# A three-helix minibinder against RimM

The starting design was a 71-residue minibinder set against the 16S rRNA processing protein RimM from Thermoanaerobacteraceae, with its first two helices lying across a surface of helices and strands.

Target sequence: MVRLVEKIVVTRPVVIKVKLTPRYREILLARLGHALELAERELKRVEAELGQLQGKSQAEALEHLRREKVAARDRLRQQYESVKNLPLGTELVQGRTESLVEVGVGDEASRLGPVEIVIEEGKIVAVREQGL

Starting binder: GLRFDSLDEAQDYAIDLQIESPSDPESLSDEEFRILRIFARFLTDYSAAEDDDERDEVEDIYEEVWRAFFN

Folding the sequences together gives this model.
């Protein structure tokens, strides 16, 4: 026997985004700048150790480590510049949650689709359905 | 899973997820969303701190949060 129900409650995905403001950019750049400073200090430490071992057979492993640290430092520089150049108002993904929605026969299928919440400076400034 | 040695590594990864994901949030895994959520909570608590001692405490707390998250 088929049991018919008129309506049910299901979840729909909610994506949380933060709008890039000058203050939020400064926070991100401060975190990346701190990470970059640490990466630069680590690279200098490895380079100093290499200088003491120059010409010795033990230097090969340390040279591989140096190249890894150079790559990490360069990636952080690229990230820093990317954040610096993001347009103000860019919406950055910050998280995901779920919303309850009641659906029944006859409802638009878009009721099952995702919703976006946009936060600016700690306040919700938009709640919107993703397009059709 | 992802492994990080420090607060700075974990949060650098989270920032990278943020700057690369605006065009395709559907490509993020459940784990990546959890990383973004931890980072968002850190920023909220860090911004709410009233002095450097409270900010240091927030950093200490989240070092442990990230360490617990590491596999």
């Amino acid at each position: 026997m088929v049991r018919l129900v008129e309506k049910i409650v299901v979840t729909r995905p909610v994506v949380i985004k933060v709008k890039l403001t000058p203050r939020y950019r400064e926070i991100l750049l401060a975190r990346l700048g701190h990470a970059l400073e640490l990466a630069e200090r680590e690279l200098k430490r490895v380079e100093a150790e290499l200088g003491q071992l120059q010409g010795k057979s033990q230097a090969e492993a340390l040279e591989h480590l140096r190249r890894e640290k150079v790559a990490a430092r360069d990636r952080l520089r690229q990230q820093y510049e990317s954040v610096k150049n993001l347009p103000l108002g860019t919406e950055l993904v910050q998280g995901r949650t779920e919303s309850l929605v009641e659906v029944g026969v006859g409802d638009e299928a878009s009721r099952l689709g995702p919703v976006e919440i946009v936060i600016e400076e700690g306040k919700i400034v938009a709640v919107r359905e993703q397009g059709l | 899973g992802l492994r990080f040695d420090s607060l700075d590594e974990a949060q650098d990864y989270a920032i990278d997820l943020q700057i690369e994901s605006p065009s395709d949030p559907e490509s993020l895994s459940d784990e990546e969303f959890r990383i973004l959520r931890i980072f968002a909570r850190f920023l909220t608590d860090y911004s709410a701190a009233e002095d450097d001692d409270e900010r240091d405490e927030v950093e200490d707390i989240y070092e442990e949060v990230w360490r617990a998250f590491f596999n």

Binder helix 1 met the target's Leu32, Arg75, Gln79 and Val83, and reached over to Tyr24 and Leu92. Helix 2 ran from the target's Val93–Arg96 strand to its helix bearing Tyr24, Leu28 and Arg31, and helix 3 added a salt bridge to Arg31. All structures and binding effects described here were computed, not measured. Each variant was built on the baseline, the best design up to that point.

## Helix 2 and the target strand

In the binder, p.Phe33Leu replaced a ring that rested on target Val93, Gly95 and Arg96. The variant was predicted to be strongly affinity-reducing, and no reliable docking emerged. Leucine probably covered too little of the flat patch around the glycine.

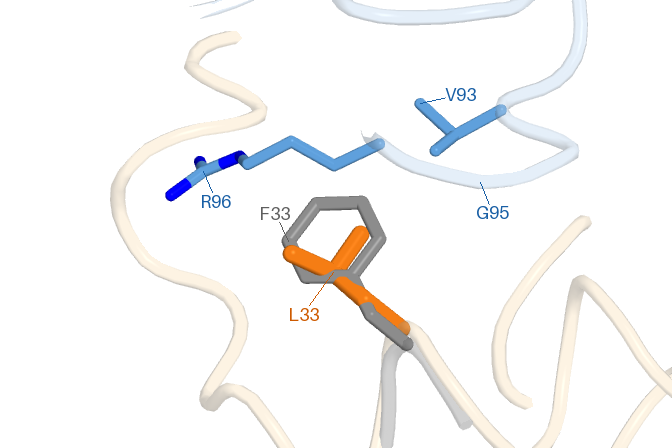
Binder p.Phe33Leu beside target Val93, Gly95 and Arg96, with the old side chain gray, the new one orange and target residues blue. Throughout, dashed lines are the polar contacts of just the one model drawn; the text counts only contacts that most of the models share.

With p.Phe33Trp, the same ring over the target strand became an indole. The substitution boosted predicted affinity and became the baseline. Trp33 kept the earlier contacts and reached target Val15, suggesting that a broader aromatic face suited the patch. Elsewhere, binder Gln11 and Ser21 gained hydrogen bonds to target Arg31 and the Glu91 backbone, respectively, while binder Asp12 lost its salt bridge to Arg75.

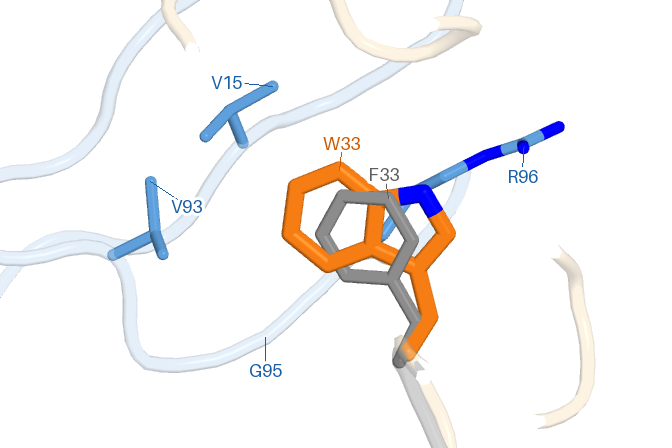
Binder p.Phe33Trp with target Val15, Val93, Gly95 and Arg96.

The variant p.Asp16Glu/p.Leu36Arg/p.Tyr46Trp altered a hydrogen-bond partner of target Gln79, a leucine lying on Val93 and Gln94, and a tyrosine bonded to Arg31. Put simply, it was predicted to stick far less tightly. Its placement was uncertain. Burying arginine against the strand may have been costly, but no substitution could be singled out.

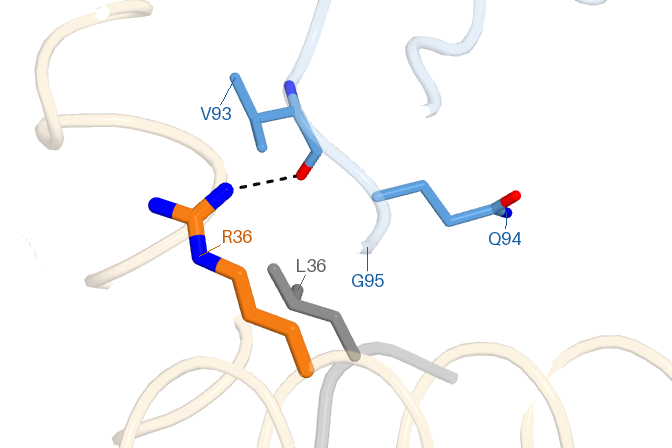
Binder p.Leu36Arg with target Val93, Gln94 and Gly95.

Next, p.Trp33Gln exchanged the indole spanning target Val15 and Val93–Arg96 for an amide. The prediction: a much worse binder. Gln33 touched only Arg96, hydrogen bonding to its backbone, and binder Gln18 left target Leu92. A polar bond apparently could not replace aromatic coverage.

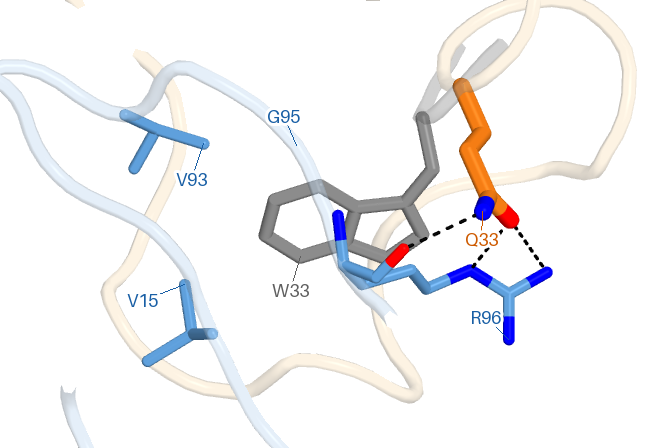
Binder p.Trp33Gln with target Val15, Val93, Gly95 and Arg96.

## The end of helix 1 and its surroundings

Binder Gln18 lay against target Leu92 and hydrogen bonded to Tyr24 and the Val93 backbone; p.Gln18Leu made it nonpolar. The model said this greatly weakened the interface, and it settled on no dependable arrangement. Leucine could make neither bond, probably leaving those target groups unsatisfied.

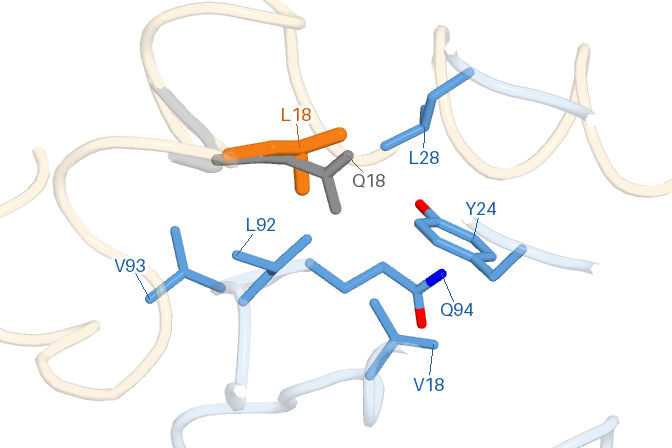
Binder p.Gln18Leu, overlaid on the baseline pose, near target Tyr24, Leu92 and Val93.

The variant p.Ser21Arg/p.Pro25Phe/p.Leu43Phe changed a serine bonded to the target Glu91 backbone, a proline nestled against Pro13, Val15 and Pro114, and a leucine on Tyr24. It was expected to lower affinity sharply, and the complex was poorly defined. Added bulk or a reshaped loop could have been responsible.

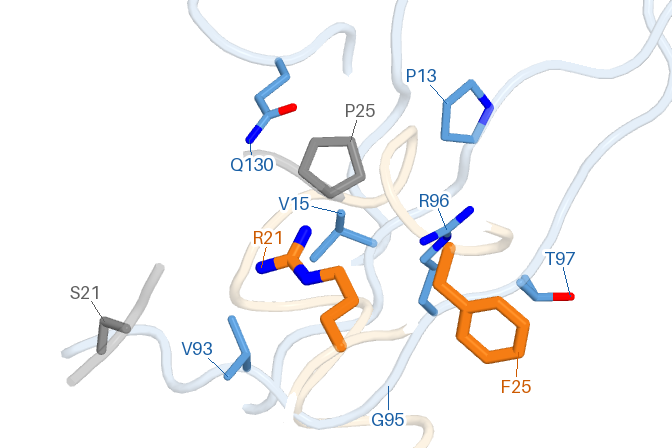
Binder p.Pro25Phe and p.Ser21Arg, overlaid on the baseline pose, near target Pro13, Val15, Val93 and Arg96.

In p.Asp16Glu/p.Ser23Asp/p.Ser47Gln, the original residues had bonded to target Gln79, made a backbone bond to Gln130, and grazed Arg23 and Ile27, respectively. The variant was roughly affinity-neutral in the prediction and was not kept. Glu16 still bonded to Gln79, and Gln47 settled against Ile27, but Asp23 sat near the like charge of target Glu116. Gains and costs may have canceled.

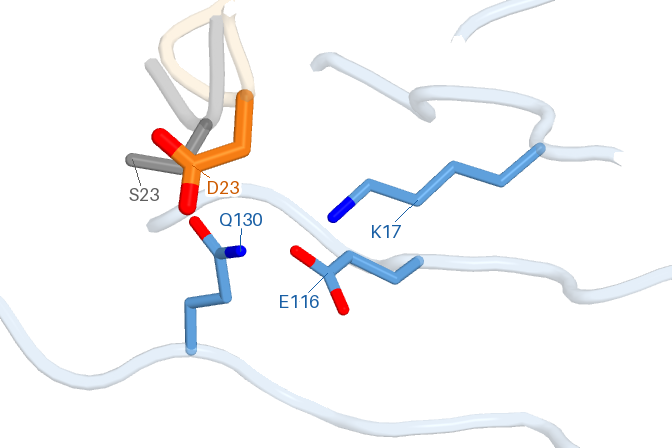
Binder p.Ser23Asp with target Lys17, Glu116 and Gln130.

The substitution p.Gln18Asn shortened the amide linking target Tyr24 to the Val93 backbone. It severely compromised predicted affinity. Asn18 only brushed Leu92 and Val93 and made neither hydrogen bond, so reach appeared to matter along with polarity.

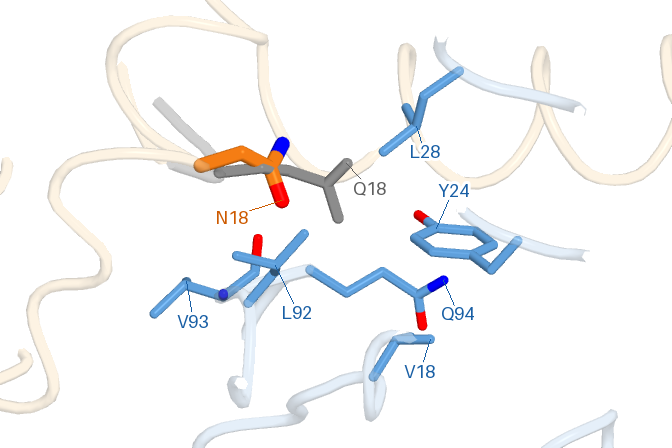
Binder p.Gln18Asn with target Tyr24, Leu92 and Val93.

## Around target Val93 and the binder loop

With p.Leu36Glu, an acid replaced the leucine resting on target Val93 and Gln94. The binder was predicted to hold far less tightly and could not be placed with confidence. Stripping water from a carboxylate at this nonpolar contact was a likely penalty.

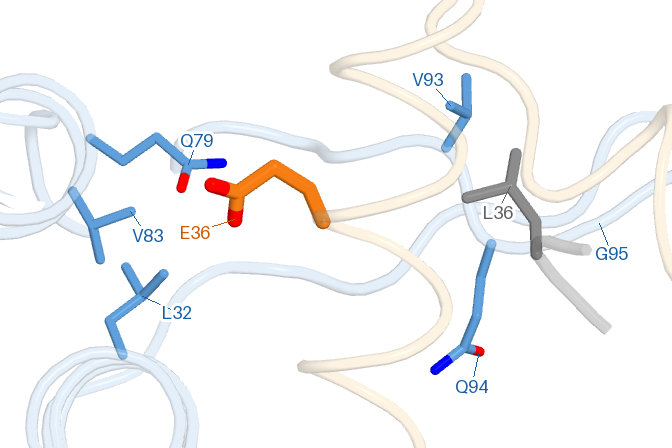
Binder p.Leu36Glu, overlaid on the baseline pose, near target Val93, Gln94 and Gly95.

Then p.Gln18Phe put a ring where glutamine had bonded to target Tyr24 and Val93. The computed result: a much poorer binder, with no trustworthy docking. As with leucine, nonpolar surface seemed no substitute for those hydrogen bonds.

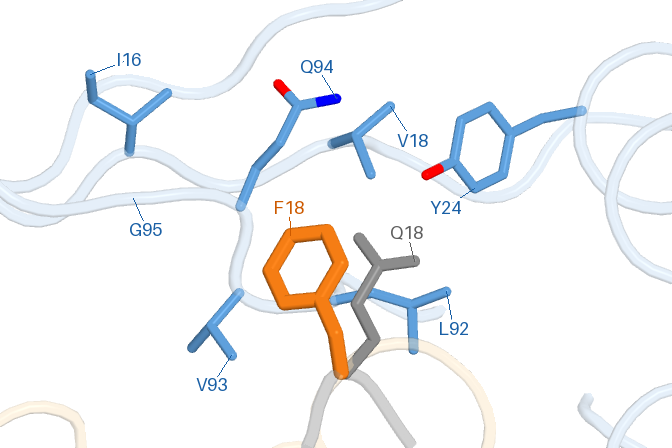
Binder p.Gln18Phe, overlaid on the baseline pose, near target Tyr24, Leu92 and Val93.

The substitution p.Leu36Phe enlarged the side chain on target Val93 and Gln94 while keeping it hydrophobic. The model indicated a greatly weakened interface and gave no clear binding mode. Together with the glutamate result, this suggested a site selective for shape as well as nonpolar character.

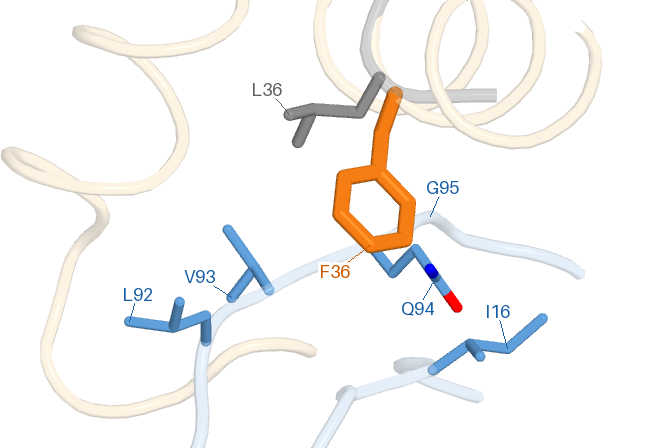
Binder p.Leu36Phe, overlaid on the baseline pose, near target Leu92, Val93, Gln94 and Gly95.

In the loop, p.Asp24Leu replaced an aspartate that only skimmed target Gln130. It was expected to lower affinity. Leu24 found no lasting partner, while binder Pro25 and Trp33 lost target Pro114 and Val15, respectively. The aspartate may have helped hold the loop in shape.

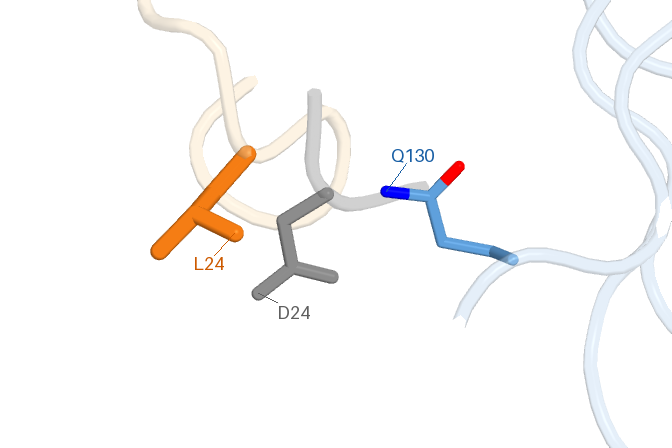
Binder p.Asp24Leu with target Gln130.

The substitution p.Leu17Glu charged a position that had only a glancing contact with target Val93. The variant was predicted to be strongly affinity-reducing, with no convincing complex. So small a contact did not explain this; Leu17 may have supported the binder's own fold.

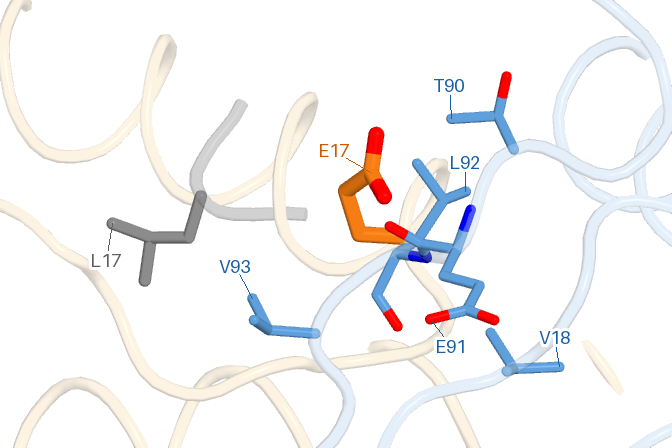
Binder p.Leu17Glu, overlaid on the baseline pose, near target Glu91, Leu92 and Val93.

## Helix 1 and the target helices

Binder Asp8 formed a salt bridge with target Arg31 and touched Ala35; p.Asp8Ser removed its charge. The substitution largely spared predicted affinity but was not carried forward. Ser8 just grazed Ala35, and binder Tyr46 no longer lay against Arg31. The salt bridge seemed dispensable, perhaps because Arg31 had other partners.

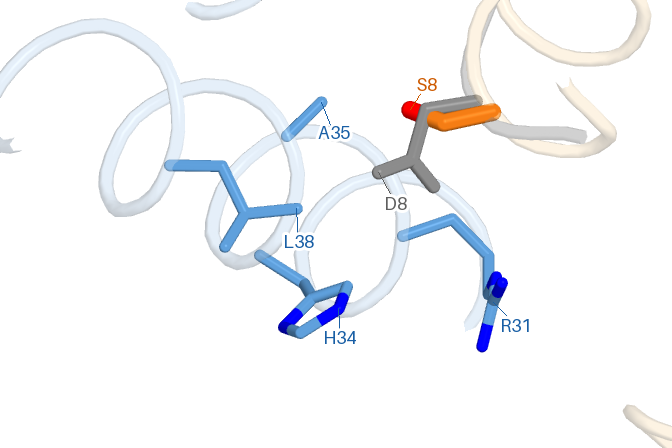
Binder p.Asp8Ser with target Arg31, His34, Ala35 and Leu38.

The variant p.Asp12Met/p.Leu36Asn/p.Phe39Tyr changed residues touching target Leu76 and Gln79, Val93 and Gln94, and Leu28, respectively. It was predicted to stick much less tightly. Met12 added contact with Arg75 and Asn36 stayed on the strand, but Tyr39 left Leu28, and binder Gln18 lost target Tyr24 and Leu92. Polar groups at two hydrophobic positions were plausible causes, though neither was isolated.

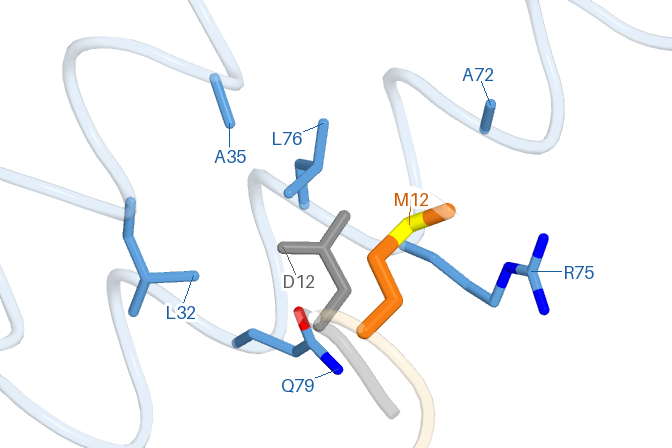
Binder p.Asp12Met with target Leu32, Arg75, Leu76 and Gln79.

Alone, p.Asp12Thr replaced the aspartate that lay on target Leu76 and bonded through its backbone to Gln79. The prediction: a better binder, and the new baseline. Thr12 retained both contacts and added Leu32, although binder Trp33 slipped off target Val15. An uncharged, methyl-bearing side chain probably suited the neighboring leucines better.

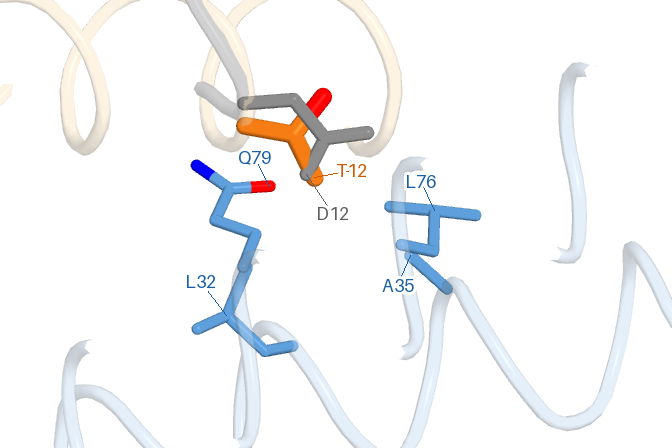
Binder p.Asp12Thr with target Leu32, Ala35, Leu76 and Gln79.

From there, p.Thr12Asn put an amide in place of the threonine touching target Leu32 and Leu76. The model said it weakened the interface. Asn12 kept the backbone bond to Gln79 but lost both leucines, suggesting that removing the charge was not enough without some nonpolar surface.

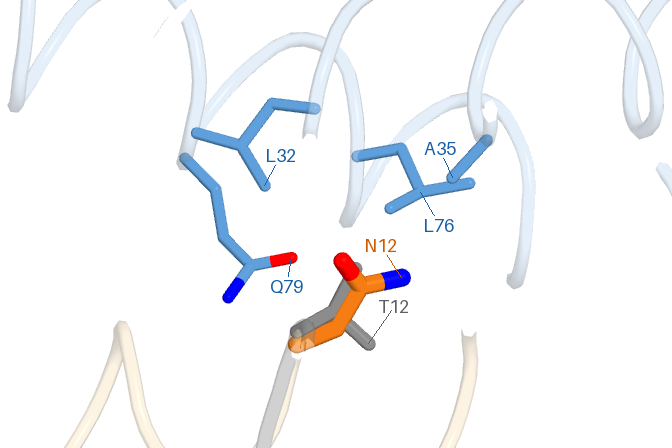
Binder p.Thr12Asn with target Leu32, Ala35, Leu76 and Gln79.

The variant p.Asp8Asn/p.Asp16Ile/p.Gln18Tyr altered the binder's polar links to target Arg31 and His34, to Gln79, and to Tyr24 and Val93. It was expected to lower affinity steeply, and its docking was unresolved. Losing Gln18 might have sufficed, given the earlier variants, but the effects could not be separated.

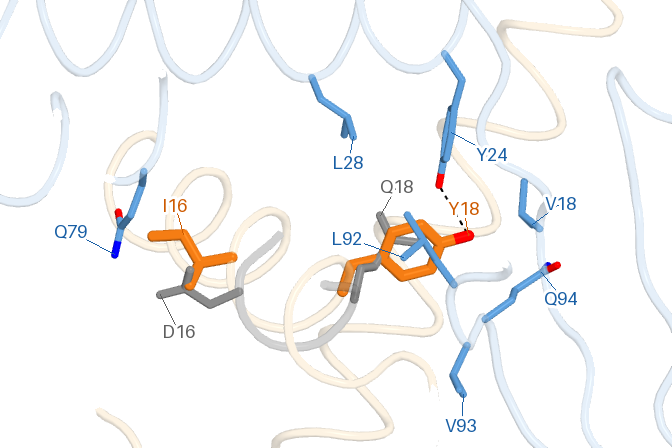
Binder p.Gln18Tyr and p.Asp16Ile near target Tyr24, Gln79, Leu92 and Val93.

In p.Ile19Leu/p.Ser47Ala/p.Trp66Ile, the isoleucine had rested on target Val83 and Leu86, the serine had brushed Ile27, and the tryptophan had no persistent target contact. The variant was predicted to be affinity-enhancing and was kept. Leu19 extended to Ser82, Ala47 sat against Ile27, and Ile66 remained clear of the target. Binder Gln11 engaged Arg31 more fully, while Thr12 lost Leu32. Closer nonpolar fit may have helped, but the credit belonged to the set.

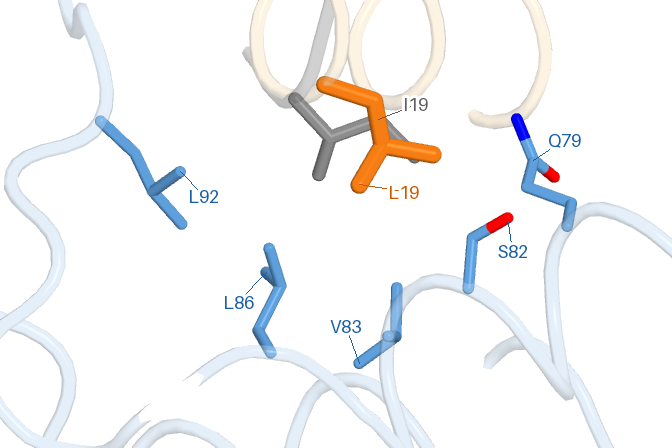
Binder p.Ile19Leu with target Ser82, Val83 and Leu86.

## What the RimM surface wants

That last variant was the best overall. It carried p.Asp12Thr/p.Ile19Leu/p.Phe33Trp/p.Ser47Ala/p.Trp66Ile and was predicted to bind far better than the start, with a confidently modeled interface.

Final binder: GLRFDSLDEAQTYAIDLQLESPSDPESLSDEEWRILRIFARFLTDYAAAEDDDERDEVEDIYEEVIRAFFN

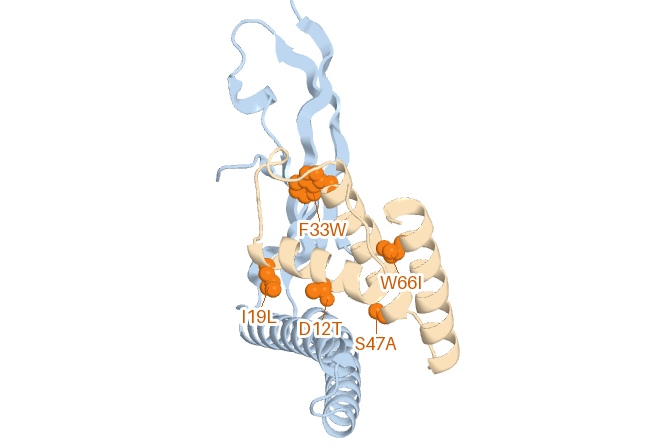
The final complex, with the target pale blue, the binder pale orange and side chains differing from the start as orange spheres.

The predictions favored three features along the target strand: a broad aromatic at binder position 33, with tryptophan the best tried; leucine at 36 against Val93 and Gln94; and glutamine at 18, long enough to bridge Tyr24 and the Val93 backbone. Against the target helices, they favored threonine at binder position 12 and, as a set with Ile66, leucine at 19 and alanine at 47. Binder Ile15, Phe39 and Leu43 supplied further hydrophobic contact, Asp16 bonded to target Gln79, and Asp30 and Glu59 paired with target Arg96 and Arg31, although none of these was tested alone.

The changes to avoid, by these predictions, were a smaller nonaromatic residue at binder position 33, a shorter or nonpolar one at 18, and charge or an aromatic ring at 36. Binder Leu17 and Asp24 also seemed worth preserving despite their slight contact with the target, whereas the charge at position 8 appeared optional.